What a TusA-related sulfurtransferase asks of a nanobody

The target is a TusA-related sulfurtransferase from Bacteria, and the sequence used may be only one domain of it. Proteins of the TusA family are small sulfur carriers. The binder is a nanobody of 125 residues, which reaches its target mainly through three loops, CDR1, CDR2 and CDR3. All structures and outcomes here are computed, from modelled complexes and scores of their interfaces; nothing has been tested at the bench. Both chains are numbered sequentially from their first residue.

Target sequence: MSNSCDADYFLDITSDVCPITFVKTKLKLEKMQVGETLSVRLKGEEPRRNVPESVQELGHLILKLEPEVIAEGVSVFHLLIQKKG

Starting nanobody: QVQLVESGGGSVQAGGSLRLSCAASGKTSELLAMGWFRQAPGKEREGVAALNLLFDRTYYADSVKGRFTVSLDNAKNTVYLQMNSLKPEDTALYYCAASFALYYDVLEPGNYAYWGQGTQVTVSA

Structure prediction before any mutation:
Amino acid sequence: MSNSCDADYFLDITSDVCPITFVKTKLKLEKMQVGETLSVRLKGEEPRRNVPESVQELGHLILKLEPEVIAEGVSVFHLLIQKKG
Amino acid sequence: QVQLVESGGGSVQAGGSLRLSCAASGKTSELLAMGWFRQAPGKEREGVAALNLLFDRTYYADSVKGRFTVSLDNAKNTVYLQMNSLKPEDTALYYCAASFALYYDVLEPGNYAYWGQGTQVTVSA
Repeated sequence: MSNSCDADYFLDITSDVCPITFVKTKLKLEKMQVGETLSVRLKGEEPRRNVPESVQELGHLILKLEPEVIAEGVSVFHLLIQKKG
Repeated sequence: QVQLVESGGGSVQAGGSLRLSCAASGKTSELLAMGWFRQAPGKEREGVAALNLLFDRTYYADSVKGRFTVSLDNAKNTVYLQMNSLKPEDTALYYCAASFALYYDVLEPGNYAYWGQGTQVTVSA
């Protein structure tokens, strides 16, 4: 798994649906210090678009978003976020 | 798997314009980034302009801001680079690139997995 080793924290929301996906991500970020990183494992077209968008709207930095495996029909992604002020 | 084919390169005098095209085929609906890169003789490949396809945002190298415009035609799966006010220092081999991942630095060549063959742009004084 390419992302989880580099992050300060990890969150798996692959079993969640909107809005719980974003709520869990937001709550995790609220407990973090500025500069720390969070790797989020998410699944589905909606969370792939909505979670990064919502995190950016909160003012945090999206460092990368990549598929877990490169294959047709891939729906699991790793999102790396850096907490900002 | 994605195939990229560039076209539109050529020779032009300084101050002129060219429009490059990059036709994408294959698994294009899942791409998250596409961009234009260039390499002049003796220099490293550098980012010129790129698209964040998740949020539909464009990015440009400082050296081309205000002169070049990148755009996407979804109906044709084609990315364009409109190059205006061309300078001799714009002379290079121009590449189209694509990725299934999105990184913060969308102009970094190392973040792209799929590359076209390149099209030559030559700008004479």

The site on the target joins two surfaces. One is a helix carrying R48, R49, P52, E53 and Q56, which offers positive charge and some polar character. The other is a strand running from L61 to P67, where greasy residues alternate with K64 and E66. F77 and the loop around I70 to V74 lie at the margins. In the starting model, CDR2 of the nanobody faces the helix, with L54 against target R49 and F55 against target P52, E53 and Q56. CDR3 lines up with the strand: binder L102 and Y104 pair backbone to backbone with target L65 and L63, while Y103 lies on K64 and hydrogen-bonds to E66. This nanobody is the first template, and each round compares a variant with the template of that moment.

Is the F55I/F100Y/A101F variant a poorer binder of the target than the template? In CDR2, F55 covers target P52, E53 and Q56. In CDR3, F100 makes slight contact with target P67 and F77, and the small A101 sits against target E66.

Prediction: Yes, a far poorer binder, so the template stays. The model of the complex is too uncertain to read new contacts from. One possible reason is crowding, since F101 puts a large ring where alanine left room beside E66, but the three edits cannot be separated.

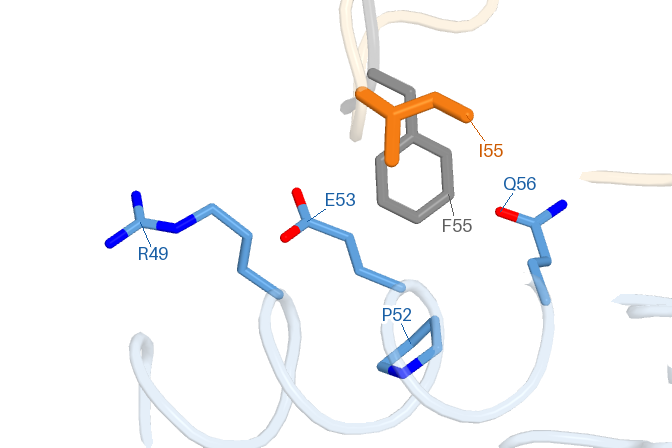
Close-up of F55I near target R49, P52, E53 and Q56, with the old side chain in gray, the new one in orange and the target's residues in blue. These views use one predicted model apiece and draw its polar contacts as dashes; the discussion ignores those that don't recur across predictions.

Is this binder improved by E30L/F100V/A101N? E30, in CDR1, only grazes target G73 and V74. F100 has its light touch on P67 and F77, and A101 rests on E66.

Prediction: It appears not; binding worsens by a large margin, and the template is unchanged. No trustworthy set of new contacts emerges. N101 is again bulkier than alanine, and it is polar too, which may suit the tight spot beside E66 poorly. The changes at 30 and 100 could matter as much.

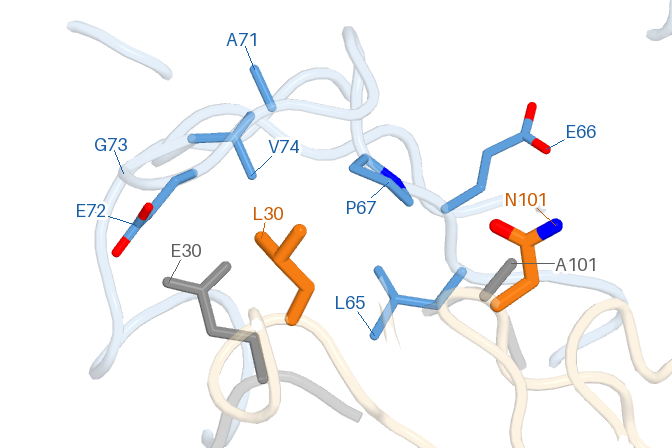
Close-up of E30L and A101N, with target residues L65, E66, P67, A71, E72, G73 and V74.

What happens to binding in the L53D variant? This is a single edit in CDR2. L53 has no lasting contact with the target, although the neighbouring L54 lies on target R49. The edit exchanges a greasy side chain for a negatively charged one.

Prediction: It likely goes down, plainly though not drastically, and L53 stays in the template. The variant's placement on the target is uncertain, so there is no reliable contact for D53. The contacts do not explain the loss.

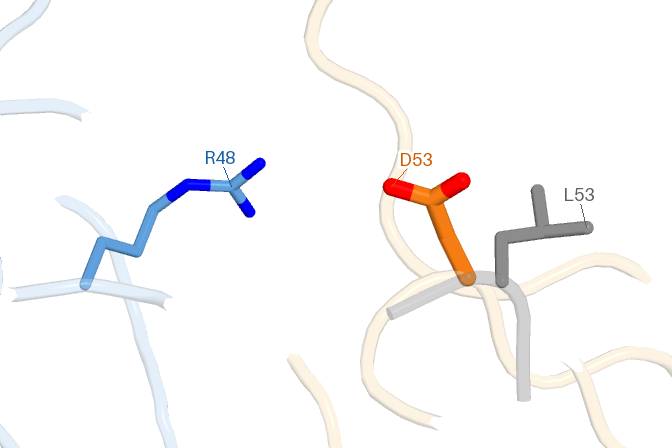
Close-up of L53D beside target R48.

Is the K27R/F100Q/Y104G variant a poorer binder than the template? K27, in CDR1, lies against target E72, and arginine would keep its positive charge. F100 brushes P67 and F77. Y104 covers target L61 and L63 and also pairs with L63 through its backbone.

Prediction: Yes, much poorer, and the template holds. The new interface cannot be modelled with confidence. Glycine has no side chain to cover L61 and L63, which is a likely part of the loss, though Q100 also replaces an aromatic ring with a polar group.

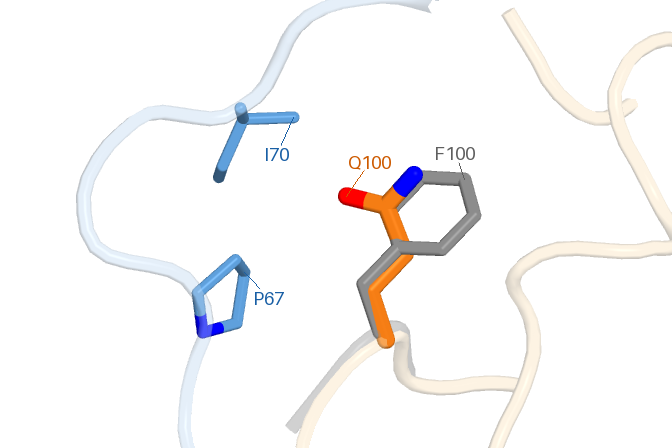
Close-up of F100Q, with the variant laid onto the earlier design's pose, near target P67 and I70.

Is this binder improved by E30D/F55S/Y103K? E30 barely reaches G73 and V74, and aspartate would keep its charge on a shorter side chain. F55 covers P52, E53 and Q56 on the helix. Y103 lies on target K64 and hydrogen-bonds to E66.

Prediction: It appears not; binding falls sharply and the edits are dropped. The predicted arrangement is too unsure to list replacements for the lost contacts. K103 would bring a positive charge close to the target's own K64, a plausible source of repulsion, but the trio gives no way to single it out.

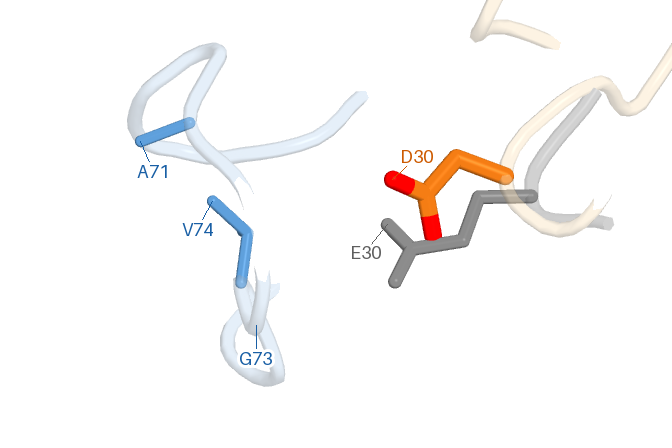
Close-up of E30D, with the variant laid onto the earlier design's pose, near target A71, G73 and V74.

What happens to binding in the K27R/L54T/A101L variant? K27 lies against E72, L54 sits on target R49, and A101 rests on E66. The edits keep a positive charge at 27, make 54 more polar and enlarge 101.

Prediction: It likely goes down, and by a lot, so the template is kept. The model does not settle on a dependable interface. As with the other replacements at 101, leucine is larger than alanine, so crowding near E66 is again possible. No single edit can be blamed.

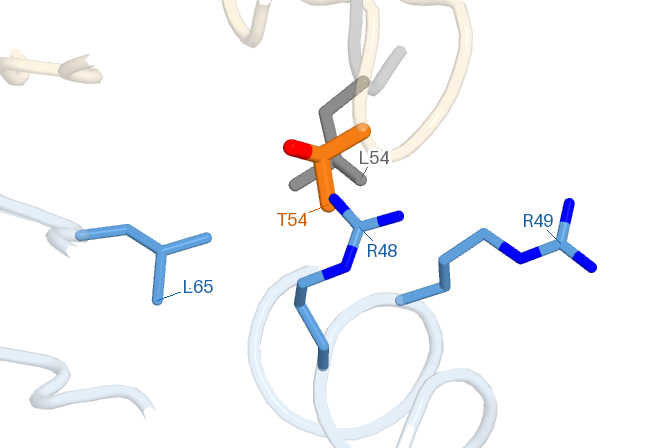
Close-up of L54T, with target residues R48, R49 and L65.

Is the F55T/F100W/L102D variant a poorer binder of the target than the template? F55 covers the helix at P52, E53 and Q56, while F100 makes its slight contact with P67 and F77. L102 pairs with target L65 through its backbone.

Prediction: Yes, far poorer, and nothing is carried forward. The new contacts are not resolved with any certainty. D102 places a charge along a strand rich in greasy residues, which may be costly. Threonine at 55 also gives up the broad ring of phenylalanine, so the cause remains shared.

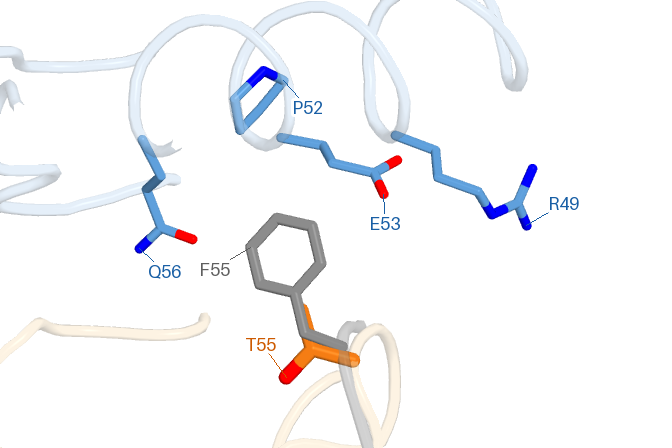
Close-up of F55T, with the variant laid onto the earlier design's pose, near target R49, P52, E53 and Q56.

Is this binder improved by F55V/L102P/Y103N? F55 is the aromatic residue over P52, E53 and Q56. L102 holds the backbone pairing with L65, and Y103 combines its contact with K64 and a hydrogen bond to E66.

Prediction: It appears not; binding is much weaker, and the template remains. The complex is not predicted firmly enough to say what the new residues touch. Proline is a poor fit for backbone pairing, so P102 may disturb the alignment with L65. The other two edits came with it and may contribute.

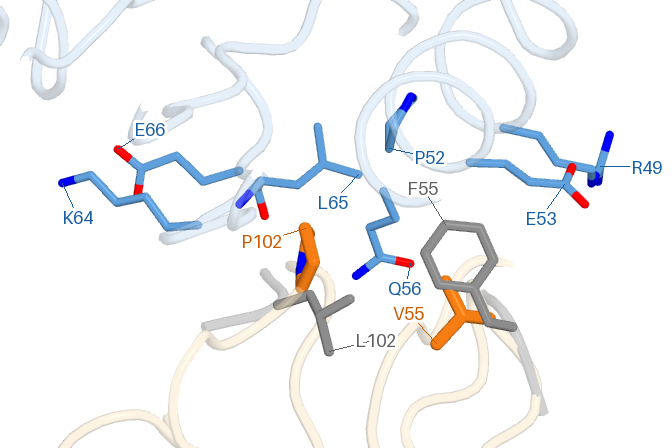
Close-up of F55V and L102P, with the variant laid onto the earlier design's pose, near target R49, P52, E53, Q56, K64, L65 and E66.

What happens to binding in the R57K/F100D/A113D variant? R57 in CDR2 and A113 in CDR3 have no stable contact with the target. F100 touches P67 and F77 lightly.

Prediction: It likely goes down steeply, and the template is untouched. No reliable new contacts can be described. D100 swaps a greasy ring for a charge beside P67 and F77, which is a likely problem, though the charge added at 113 is not ruled out.

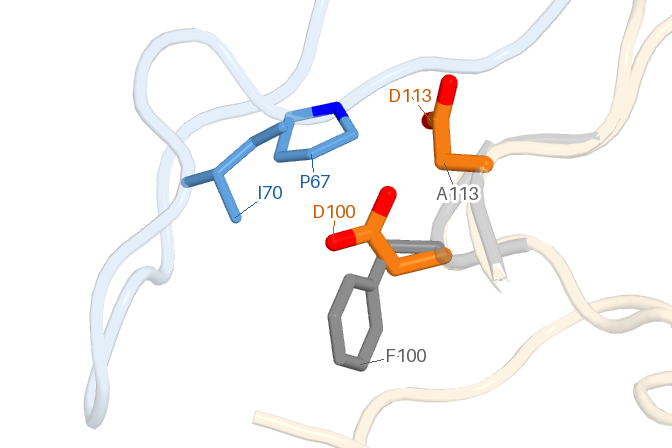
Close-up of F100D and A113D, with the variant laid onto the earlier design's pose, near target P67 and I70.

Is the E30V/L54V/F55M variant a poorer binder than the template? E30 only skims G73 and V74. L54 lies on target R49, and F55 on P52, E53 and Q56. All three replacements are uncharged and greasy.

Prediction: No, it is a better binder, and it becomes the template. V54 lies against target R48, R49 and L65, and its backbone hydrogen-bonds to R49. M55 keeps P52 and E53 but gives up Q56, while V30 settles on A71 and E72. Elsewhere, binder L32 reaches F77 and binder D56 forms a salt bridge with R49, though Y103 loses its hydrogen bond to E66. The fuller contact with the helix probably helps, but the edits share the credit.

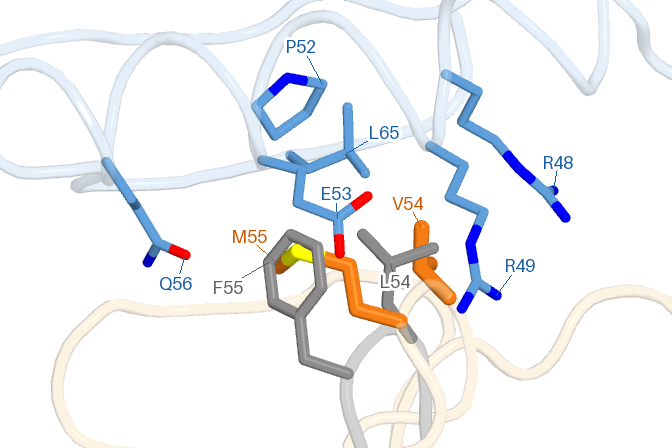
Close-up of L54V and F55M, with target residues R48, R49, P52, E53, Q56 and L65.

Is this binder improved by V30E/L102Y/Y104V? The first edit restores the original glutamate in place of V30, which touches A71 and E72. L102 pairs with target L65 through its backbone. Y104 covers L61 and L63 and pairs with L63.

Prediction: It appears so, and the variant becomes the new template. Y102 keeps the pairing with L65 and adds contact with I62. V104 keeps both the pairing and the cover over L61 and L63. E30 has no steady contact, and K27 lets go of E72. The added reach of tyrosine at 102 may be part of the gain, but the edits are not tested apart.

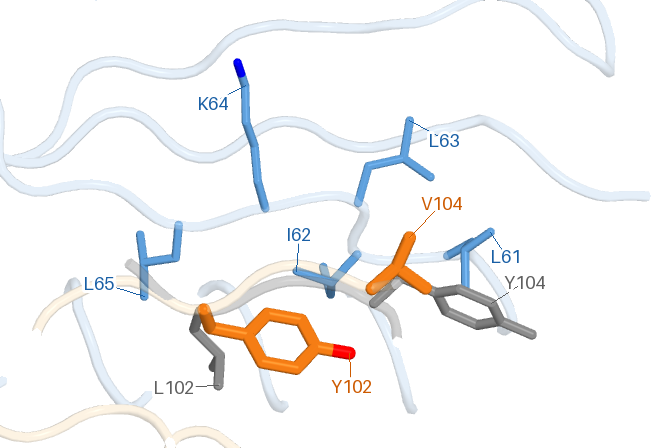
Close-up of L102Y and Y104V, with target residues L61, I62, L63, K64 and L65.

What happens to binding in the L32W/M55Y/V104Y variant? L32, in CDR1, sits against target R48 and L65. M55 touches P52, Q56 and I62. V104 covers L61 and L63 while pairing with L63. Each edit brings in a larger, aromatic side chain.

Prediction: It likely goes down by a wide margin, so the template stays as it is. The fit is too uncertain to name new contacts. Three bulky rings at once may overfill the interface. Tyrosine at 104 was present in the starting design, so it is not unsuitable in every setting.

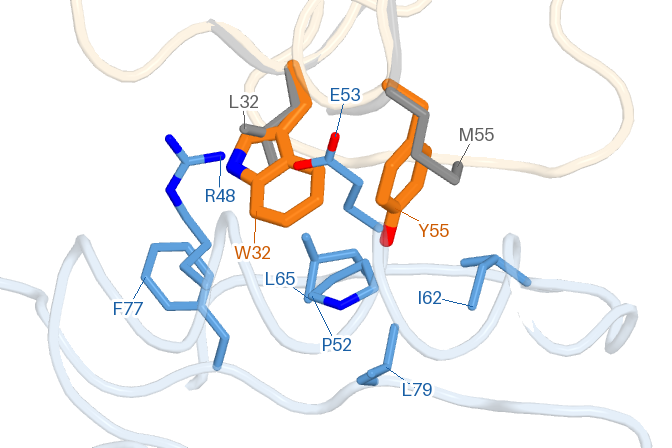
Close-up of L32W and M55Y, with the variant laid onto the earlier design's pose, near target R48, P52, E53, I62, L65, F77 and L79.

Is the F100L/Y103V/V104N variant a poorer binder of the target than the template? F100 grazes P67. Y103 lies on K64 and E66 and hydrogen-bonds to E66. V104 covers L61 and L63 and pairs with L63.

Prediction: Yes, a far poorer one, and the edits are set aside. The new contacts remain unclear. Valine at 103 has no polar group with which to replace tyrosine's hydrogen bond to E66, a plausible loss. Polar N104 over two leucines may also hurt, and the round cannot tell them apart.

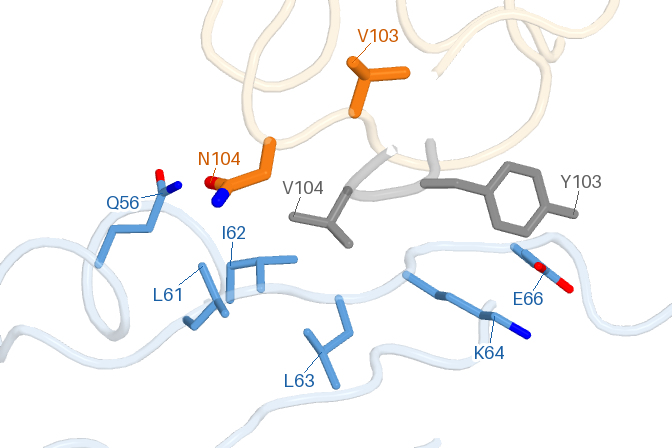
Close-up of Y103V and V104N, with target residues Q56, L61, I62, L63, K64 and E66.

Is this binder improved by L53D? The edit was tried alone on the starting design, and here it is alone again, on a template that now carries V54, M55, Y102 and V104. L53 still has no steady contact with the target.

Prediction: It appears so, and D53 enters the template. The aspartate forms a salt bridge with target R48 and R49, a natural match of opposite charges. V54 gains a backbone hydrogen bond to Q56 but lets go of P52, and M55 lets go of I62. The same edit was unfavorable earlier, so its value seems to depend on its surroundings; which neighbour matters is not known.

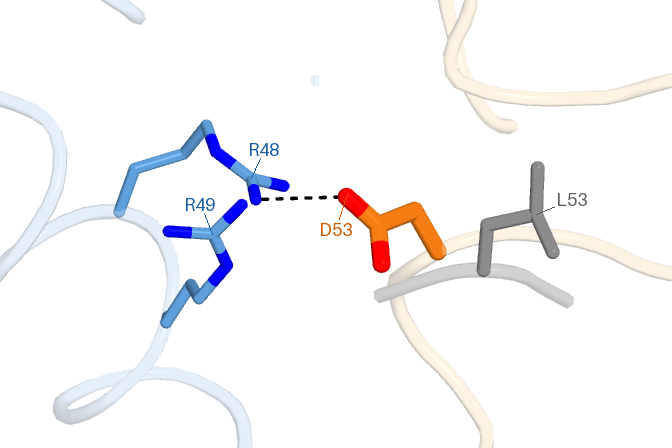
Close-up of L53D, with target residues R48 and R49.

What happens to binding in the K27I/D53H/Y103M variant? K27 makes only a faint contact with target I70. D53 holds the salt bridge to R48 and R49. Y103 lies on K64 and E66, with its hydrogen bond to E66.

Prediction: It likely goes down greatly, and the template is retained. The nanobody shifts on the target. H53 merely grazes R48, M103 keeps K64 but loses E66, and I27 has no steady contact. Histidine cannot supply aspartate's negative charge, so losing the salt bridge is a likely factor, alongside the lost hydrogen bond at 103.

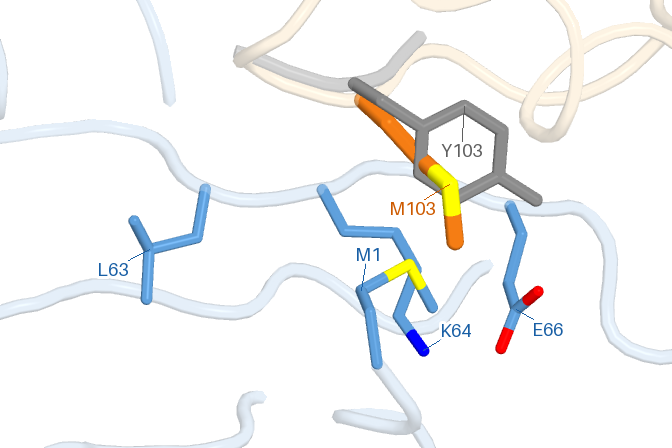
Close-up of Y103M, with target residues M1, L63, K64 and E66.

Is the Y102F variant a poorer binder than the template? Y102 lies on target I62 and K64 and pairs with L65 through its backbone. This single edit removes only the hydroxyl group from the ring.

Prediction: No, an equivalent binder, so the template keeps Y102. F102 makes the same contacts with I62 and K64 and the same pairing with L65, while V54 picks up contact with I62. The hydroxyl seems to add little here, and the ring and backbone appear to be enough.

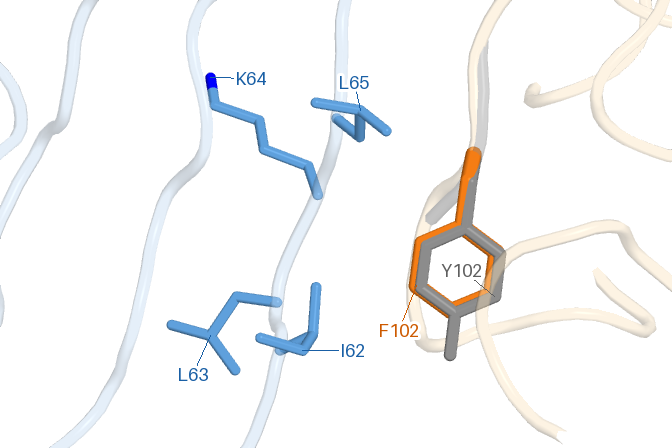
Close-up of Y102F, with target residues I62, L63, K64 and L65.

Is this binder improved by D53L/Y102W/V104S? D53 bridges to R48 and R49. Y102 lies on I62 and K64 and pairs with L65. V104 touches L63 and pairs with it.

Prediction: It appears not; binding worsens heavily, and the template stands. W102 keeps every contact of Y102. S104 keeps the pairing and the contact with L63, and its side chain adds a hydrogen bond to the backbone of L63. L53, however, has no steady contact, and F100 loses I70. The missing salt bridge is the clearest deficit, though the other edits may share the cost.

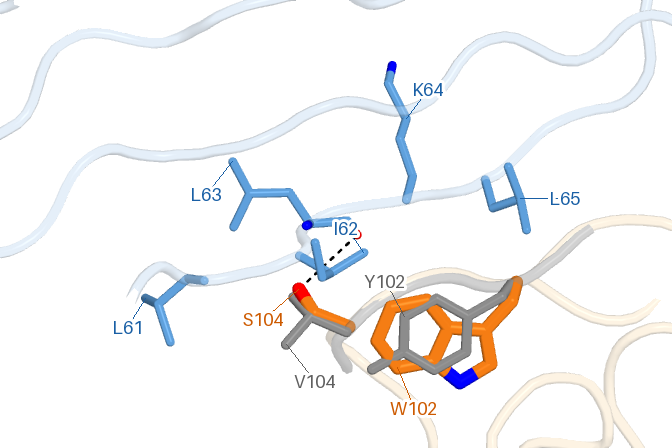
Close-up of Y102W and V104S, with target residues L61, I62, L63, K64 and L65.

What happens to binding in the L32V/F100L/V104I variant? L32 lies on R48 and L65, F100 on I70, and V104 on L63, with which it also pairs. All the replacements are greasy, but their sizes and shapes differ.

Prediction: It likely goes down by a large amount, and the template is not replaced. I104 keeps its pairing and extends its cover to L61. V32, in contrast, only brushes R48 and loses L65, while L100 gives up I70 for a faint touch on P67. The shorter V32 and the missing ring at 100 probably leave the target less well covered.

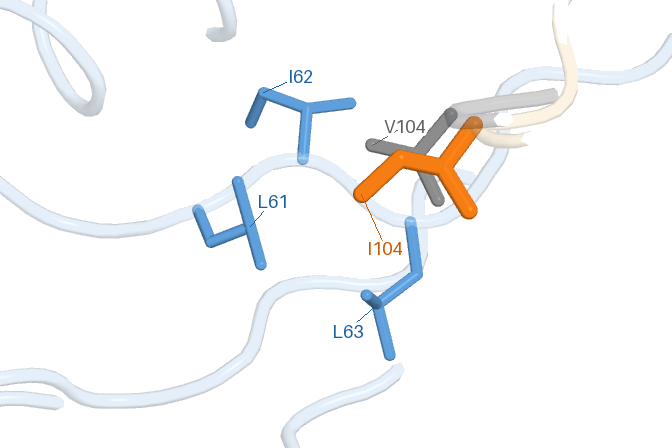
Close-up of V104I, with target residues L61, I62 and L63.

The best design overall is therefore the template that gained D53. It differs from the starting nanobody by L53D, L54V, F55M, L102Y and Y104V, and it is predicted to bind far better.

Best design: QVQLVESGGGSVQAGGSLRLSCAASGKTSELLAMGWFRQAPGKEREGVAALNDVMDRTYYADSVKGRFTVSLDNAKNTVYLQMNSLKPEDTALYYCAASFAYYVDVLEPGNYAYWGQGTQVTVSA

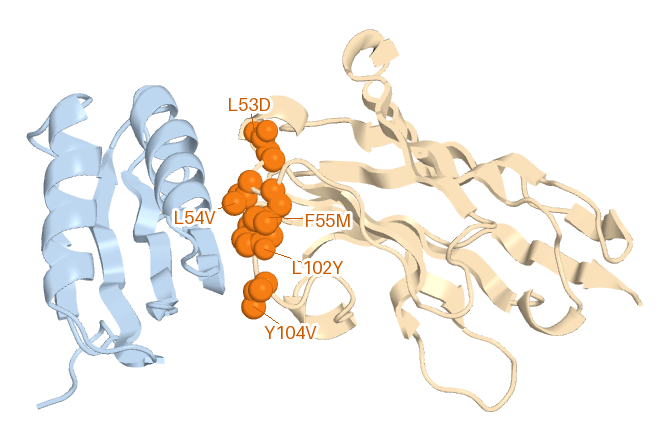
The whole complex, with the target in pale blue, the nanobody in pale orange and the side chains that differ from the start shown as orange spheres.

What does this target want from a binder? On the helix, the predictions favor a negative charge facing R48 and R49. D53 supplies it, and the variants with histidine or leucine there lose the salt bridge. The surroundings must suit it, however, because the same aspartate is unfavorable in the starting design. Beside it, V54 and M55 belong to the improved designs, although neither was tested alone. Isoleucine, valine, serine, threonine and tyrosine at 55 appear only in losing groups, which is a warning rather than proof.

Along the strand, the predictions favor keeping the backbone pairing with L63 and L65. Position 102 suits an aromatic side chain over I62 and K64, with tyrosine and phenylalanine equivalent; proline and aspartate there are risky choices. Position 103 favors tyrosine, which can both lie on K64 and hydrogen-bond to E66. Position 104 favors a compact greasy residue such as valine near L63. Glycine and asparagine there come with heavy losses, and pairing alone does not rescue the serine or isoleucine variants, whose companion edits also changed.

At the edges, the safest reading is to keep L32, F100 and the small A101. Every replacement tried at these positions sits in a losing group, but always with other edits, so their separate worth is unsettled. The broad advice is to match the helix's positive charge, cover the strand without crowding it, and avoid giving up the contacts with E66 and the strand backbone.